Researcher: What is the target?

Modeller: A HIT family protein from the Terrabacteria group, possibly just one domain of it. The site combines a helical face with a neighbouring strand and loops. All complexes here are modelled, so structures and binding outcomes alike are computed, not measured.

Researcher: The target sequence is MPQEVLAGSGVIVPKAHRETLFDLTPEEWQDTYALLQKVKALLDDQLAPDGYNVGWNSGKVAGQHIAHAHLHVIPRFADEPYAGKGIRHWLKQPENRRPGLC

The starting minibinder, our first working design, is EKIRLIVNDKGEKNVILELTLTKERKNGKTIYGVKTSRRNVKTKEEEILLEKEISKEEFEKLKKAIRSGEFPDSLFEKYFNEPPPGPLLPVIIV

A model of the two together, with the target as the first chain:
Amino acid sequence: MPQEVLAGSGVIVPKAHRETLFDLTPEEWQDTYALLQKVKALLDDQLAPDGYNVGWNSGKVAGQHIAHAHLHVIPRFADEPYAGKGIRHWLKQPENRRPGLC
Amino acid sequence: EKIRLIVNDKGEKNVILELTLTKERKNGKTIYGVKTSRRNVKTKEEEILLEKEISKEEFEKLKKAIRSGEFPDSLFEKYFNEPPPGPLLPVIIV
Repeated sequence: MPQEVLAGSGVIVPKAHRETLFDLTPEEWQDTYALLQKVKALLDDQLAPDGYNVGWNSGKVAGQHIAHAHLHVIPRFADEPYAGKGIRHWLKQPENRRPGLC
Repeated sequence: EKIRLIVNDKGEKNVILELTLTKERKNGKTIYGVKTSRRNVKTKEEEILLEKEISKEEFEKLKKAIRSGEFPDSLFEKYFNEPPPGPLLPVIIV
């Protein structure tokens, strides 16, 4: 079987329906933090990644495809063809300028 | 194929509850399995709570429940022998 792109990646989601991270309760936010630390420890042990991208896509314009909050946890490896490129890299290309501001 | 549900154990600082689904081809036959465990992510100790072969129907039921993000409490209790500990149910695909 071919390996998944971004092997080892996953999501942390609230059980209650919350559309975005901005709808999380303080308790849900605390539990998200605690679980994120535990997931990192697990992935460090099992995969030994060289780094992580961690983030939320909130709203359709930001690439949220399912209206339920997802905290993406993405282990990154030095042998990736795109190693060294972060979550802002592709968004800050000149082609992504908003046409109406100048 | 391996699909994991990881849940925070609120009673222990470094402990997670983990359900792992497996689908493997062995000797021309497809084998479906489920394992639940408590894992200390600091010491790396794992306590296996349940591990068994399951039907294709049960595998698909569990897979759907994990991917939906709304894992039923009764299904959790069946495989962990305890009620779910908290509000979060992550999905990790490896």

Take threonine in place of binder Ile6, which grazes target Leu35 and Leu42. Would the variant bind weaker or stronger?

Modeller: Far weaker, most likely. No reliable pose emerges. A polar hydroxyl may suit these leucines poorly, or disturb the binder's fold.

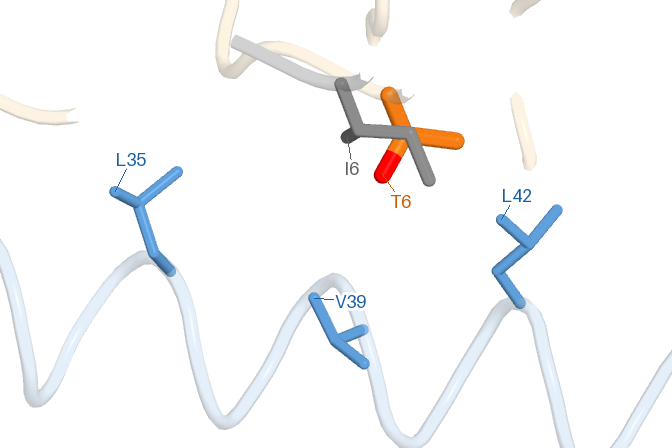
Threonine in place of Ile6 near target Leu35, Val39 and Leu42, with old side chains gray, new ones orange and target residues blue. In every panel, a dashed line is a polar contact in that particular model; the description keeps to bonds found in a majority of the models.

Researcher: Binder Asn8 rests on target Leu35 and hydrogen-bonds to Lys38. Claim: with threonine there, binding is about equal. True or false?

Modeller: False; predicted binding is worse. The pose is uncertain, but threonine may be too short to reach the lysine.

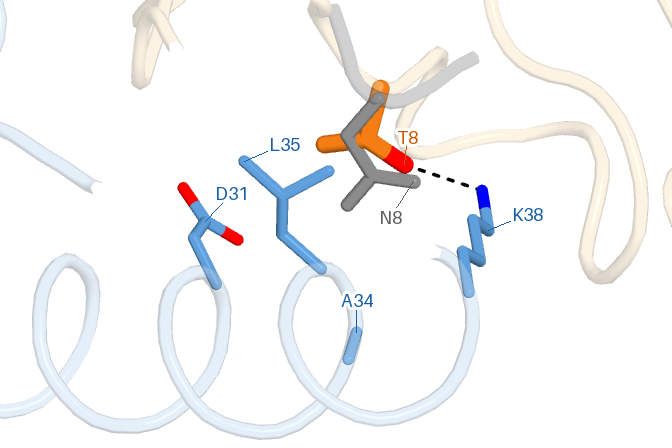
Threonine in place of Asn8, near target Leu35 and Lys38.

Researcher: Binder Ile16 sits against target Lys38 and Leu42. Can I order methionine in its place without losing binding?

Modeller: No, binding likely drops. Methionine keeps Lys38 but leaves Leu42, and binder Asp9 loses its backbone hydrogen bond to Lys38. An unbranched chain probably fits less snugly.

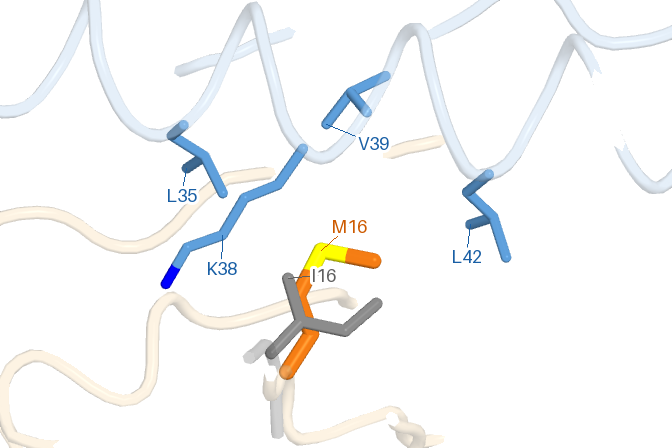
Methionine in place of Ile16, near target Lys38 and Leu42.

Researcher: Binder Asp73 forms a salt bridge with target Lys15. If tyrosine there were the only difference, would binding stay the same?

Modeller: No, it is predicted to decrease. The model gives no dependable pose, though losing the negative charge is a plausible cause.

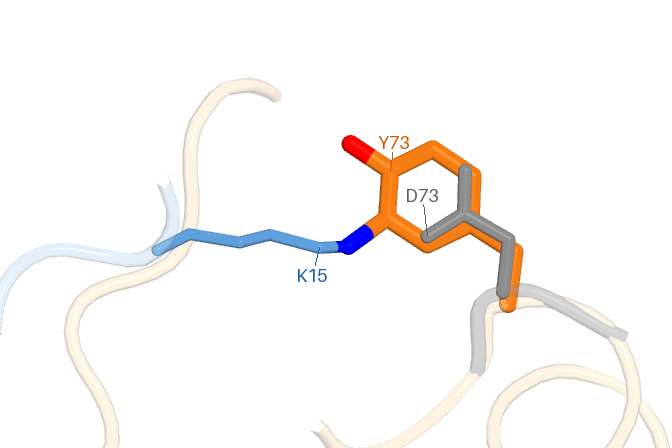
Tyrosine in place of Asp73, near target Lys15.

Researcher: Now phenylalanine in place of Ile16, with valine in place of Pro87. That proline pairs backbones with target Lys15 and lies against Glu28 and Asp31. Weaker or stronger?

Modeller: Much weaker, most likely, with no trustworthy pose. The ring could crowd the helix, or the loop could miss proline's rigidity; either mutation may be responsible.

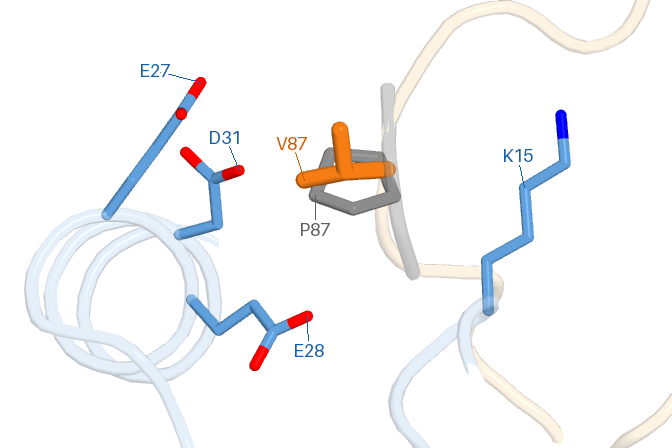
Valine in place of Pro87, near target Lys15, Glu28 and Asp31.

Researcher: Next, asparagine in place of Gly69, which skims target Val13 and Pro14, and methionine in place of Val91, which pairs backbones with target Val11. Binding is about equal: true or false?

Modeller: False; predicted binding is better, and this becomes the working design. Asn69 meets target Val13 and hydrogen-bonds to Pro14's backbone. Met91 nestles among target Gly10, Val11, Ile12, Val39 and Val73. Filling that hydrophobic pocket plausibly helps, though the mutations' effects cannot be separated.

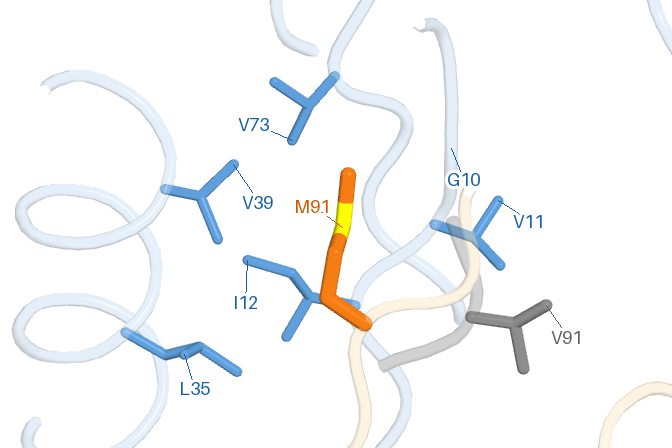
Methionine in place of Val91, near target Val11, Ile12, Val39 and Val73.

Researcher: Can I safely order leucine in place of Ile16, beside target Lys38 and Leu42, plus lysine in place of Pro85, which has no stable target contact?

Modeller: Yes, predicted binding improves, and both mutations join the working design. Leu16 touches the same residues and Lys85 finds no lasting partner, so contacts leave the gain unexplained.

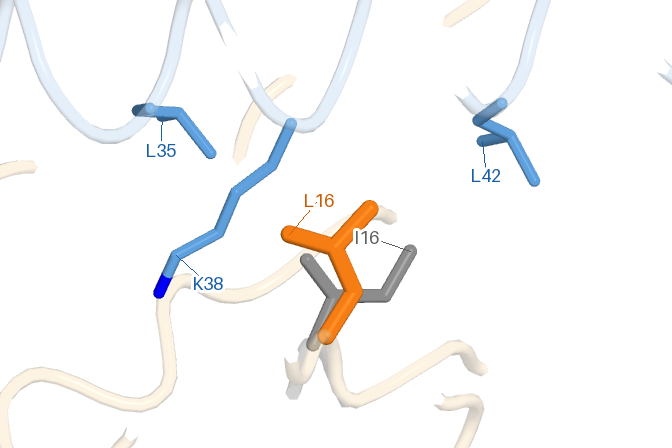
Leucine in place of Ile16, near target Lys38 and Leu42.

Researcher: Binder Ile6 now leans on target Leu42. With valine there as the only difference, would binding stay the same?

Modeller: No, it is expected to decrease. Valine only brushes target Val39 and Leu42. Despite added contacts from binder Asn69 and Leu89, this position seems to need isoleucine's reach.

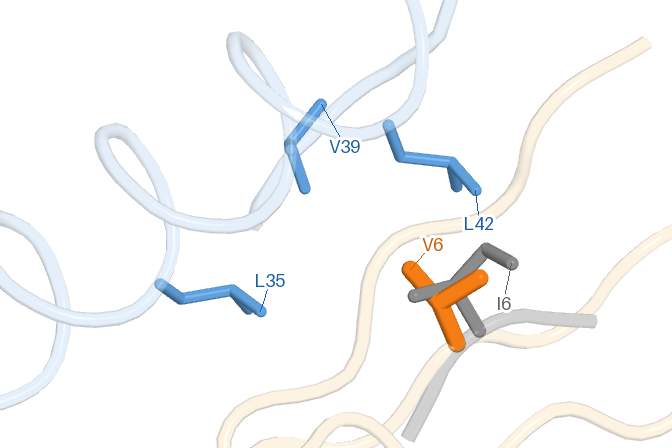
Valine in place of Ile6, near target Val39 and Leu42.

Researcher: Take isoleucine in place of Val15, whose backbone bonds to target Lys38, and glutamate in place of Leu16, which lies against target Lys38 and Leu42. Weaker or stronger?

Modeller: Far weaker, most likely, and the pose is unreliable. Burying a charge against Leu42 could be costly, but Ile15 may contribute too.

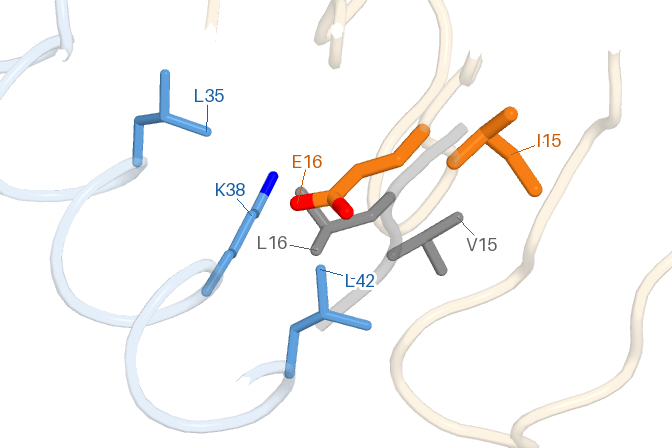
Glutamate in place of Leu16 and isoleucine in place of Val15, near target Lys38 and Leu42.

Researcher: Consider tyrosine in place of that same Leu16, and glutamine in place of Leu88, which contacts target Ile12, Asp31 and Leu35. Claim: binding is about equal.

Modeller: False; predicted binding is far worse. Tyr16 keeps only Leu42, Gln88 trades its partners for target Lys15, and binder Asp9 loses its bond to Lys38. Both leucines probably supply hydrophobic packing that their replacements cannot match.

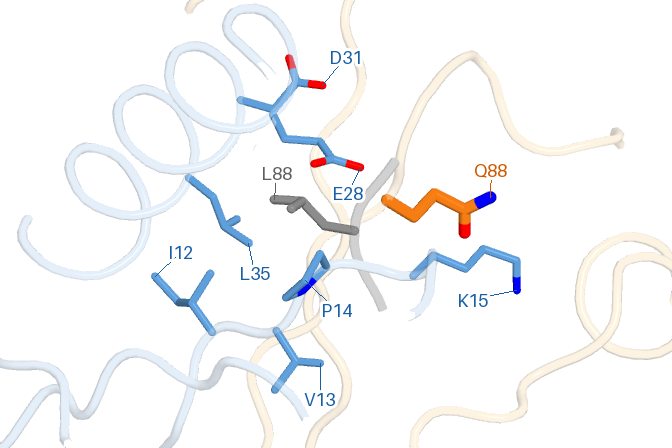
Glutamine in place of Leu88, near target Ile12, Lys15, Asp31 and Leu35.

Researcher: Binder Leu89 pairs backbones with target Val13 and touches both it and Lys15. Can I order alanine there without losing binding?

Modeller: Yes, predicted binding holds steady, though the working design keeps leucine. Alanine retains the bond and packing with Val13, suggesting that backbone matters more than side chain here.

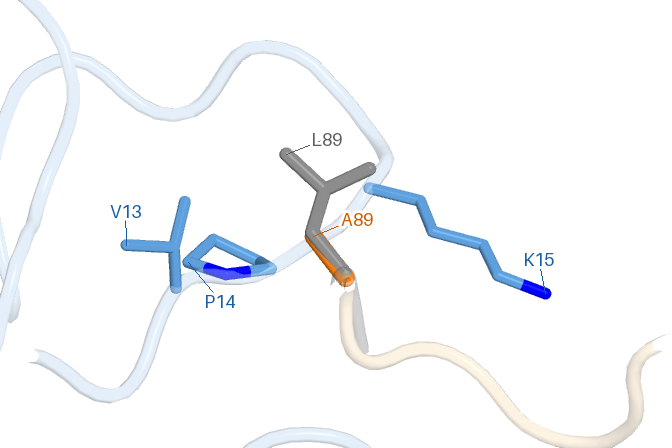
Alanine in place of Leu89, near target Val13 and Lys15.

Researcher: Binder Lys13 and Asn14 hardly reach target Lys38. With glutamine in place of each, would binding stay the same?

Modeller: No, the prediction is a decrease. Both glutamines remain at the fringe of Lys38, so contacts offer no explanation.

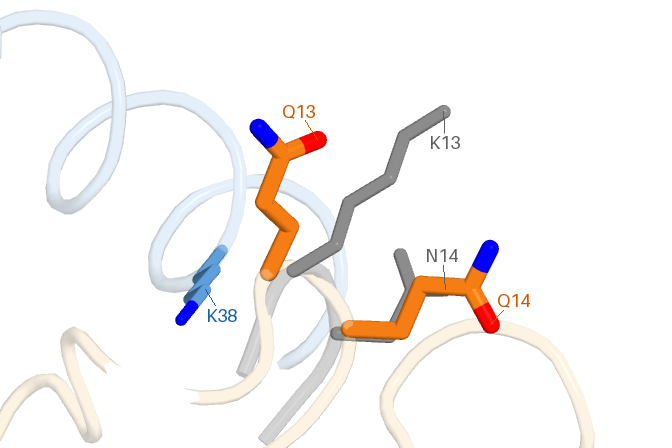
Glutamine in place of both Lys13 and Asn14, near target Lys38.

Researcher: Now glutamate in place of Pro87, which bonds to target Lys15 and rests on Glu27, Glu28 and Asp31, plus glutamine in place of Ile92, which skims target Ser9, Gly10 and Val11. Weaker or stronger?

Modeller: Weaker, most likely. Gln92 pairs backbones with Val11, but Glu87 only grazes target Lys15 and Ala16. The acidic patch may repel it, though neither mutation is isolated.

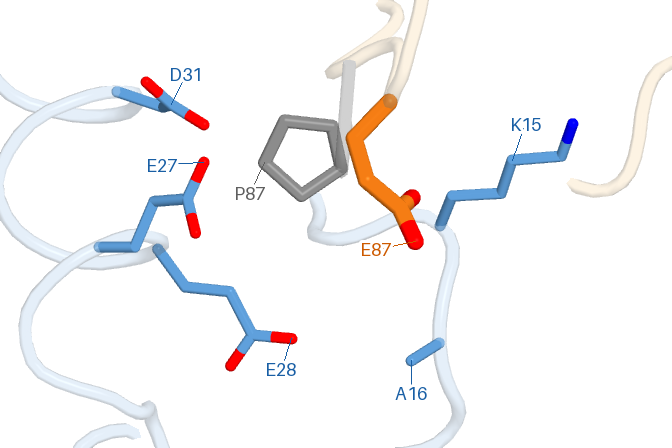
Glutamate in place of Pro87, near target Lys15, Glu27, Glu28 and Asp31.

Researcher: Then lysine in place of Pro87, on that patch, with isoleucine in place of Val94, which pairs backbones with target Gly8 and Ser9. Binding is about equal: true or false?

Modeller: False; it is predicted to be worse. Lys87 makes no stable contact, Ile94 merely rests on its former bonding partners, and binder Met91 loses target Gly10 and Val11. Either mutation might loosen the binder's final strand.

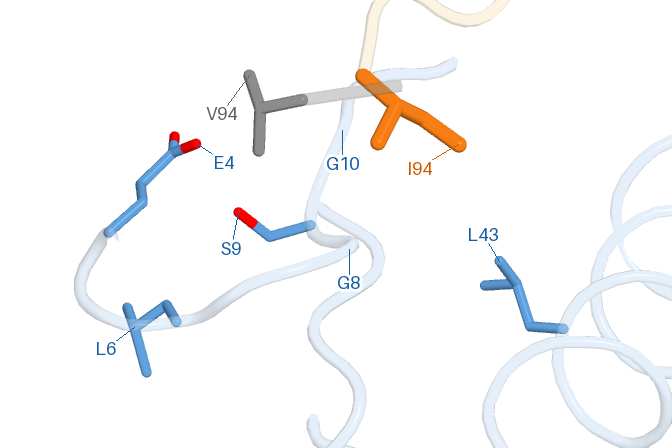
Isoleucine in place of Val94, near target Gly8 and Ser9.

Researcher: Can I safely order serine in place of Asn14, at the edge of target Lys38, and arginine in place of Leu88, against target Ile12, Asp31 and Leu35?

Modeller: No, binding likely drops. Ser14 stays peripheral, while Arg88 gives up leucine's packing and brings positive charge near target Lys15. Lost packing and repulsion could explain it, although serine may share the blame.

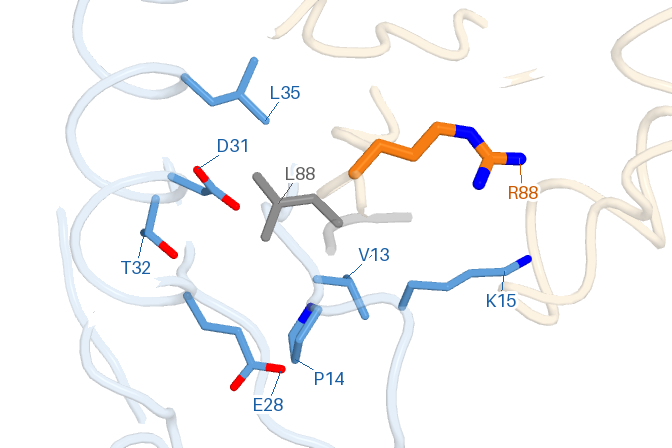
Arginine in place of Leu88, near target Lys15, Asp31 and Leu35.

Researcher: Binder Pro90 has no steady target contact in the working design. With glycine there as the only difference, would binding stay the same?

Modeller: No, it is predicted to increase greatly, and glycine enters the working design. Gly90 pairs backbones with target Val13, while binder Leu88 picks up target Pro14 and binder Ile93 picks up target Ser9. Glycine has the backbone NH that proline lacks, which probably lets the strands pair more fully.

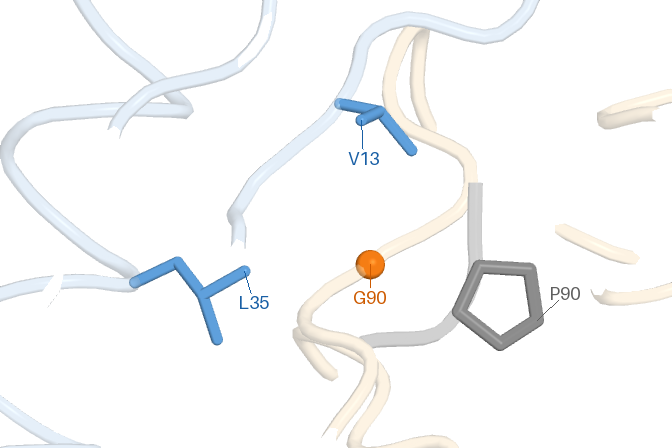
Glycine in place of Pro90, near target Val13 and Leu35.

Researcher: Take alanine in place of Glu18, which brushes target Leu42, with lysine in place of Pro87, still on target Lys15 and the acidic patch. Weaker or stronger?

Modeller: Far weaker, most likely. Ala18 has no lasting contact. Lys87 keeps the Lys15 backbone bond and forms a salt bridge with target Glu27, yet binder Ile6 leaves target Leu42, binder Leu88 leaves target Leu35, and Gly90 loses its backbone bond. Those losses may outweigh the new charge pair, whichever mutation causes them.

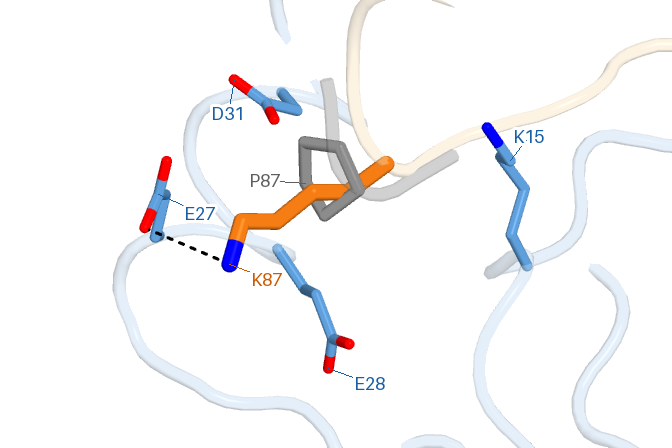
Lysine in place of Pro87, near target Lys15, Glu27, Glu28 and Asp31.

Researcher: Which design comes out best?

Modeller: The one carrying Leu16, Asn69, Lys85, Gly90 and Met91. It is predicted to bind far better than the start, with a confidently modelled interface.

Its sequence is EKIRLIVNDKGEKNVLLELTLTKERKNGKTIYGVKTSRRNVKTKEEEILLEKEISKEEFEKLKKAIRSNEFPDSLFEKYFNEPPKGPLLGMIIV

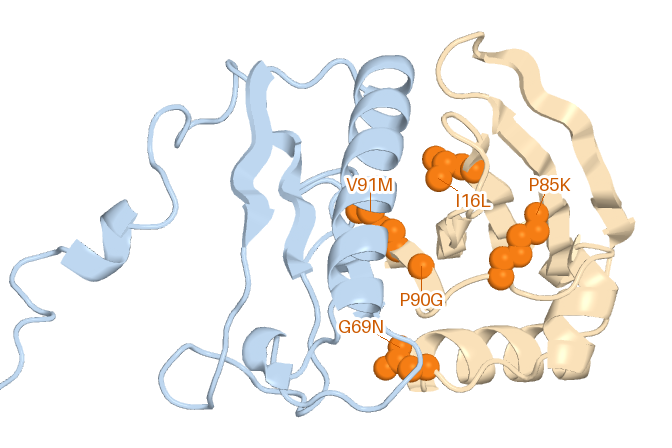
The final complex, with the target pale blue, the binder pale orange and side chains that differ from the start as orange spheres.

Researcher: What does this target want from a binder?

Modeller: The predictions favor a strand paired with target Val11 and Val13, with glycine at binder position 90 and a long hydrophobic side chain such as Met91 in the adjoining pocket. Position 89 tolerates alanine. Against target Leu35, Lys38 and Leu42, they favor the branched hydrophobic binder residues Ile6, Leu16 and Leu88, with Asn8 and nearby backbone groups hydrogen-bonding to Lys38. At the rim, binder Lys10 and Lys44 form salt bridges with target Asp31 and Asp45, respectively.

They favor keeping binder Asp73 and Pro87, and avoiding proline at 90, smaller residues at 6, methionine or aromatic rings at 16, and polar or charged replacements at 16 and 88. Apart from methionine, the evidence against replacements at 16, 87 and 88 comes from paired mutations and is less certain.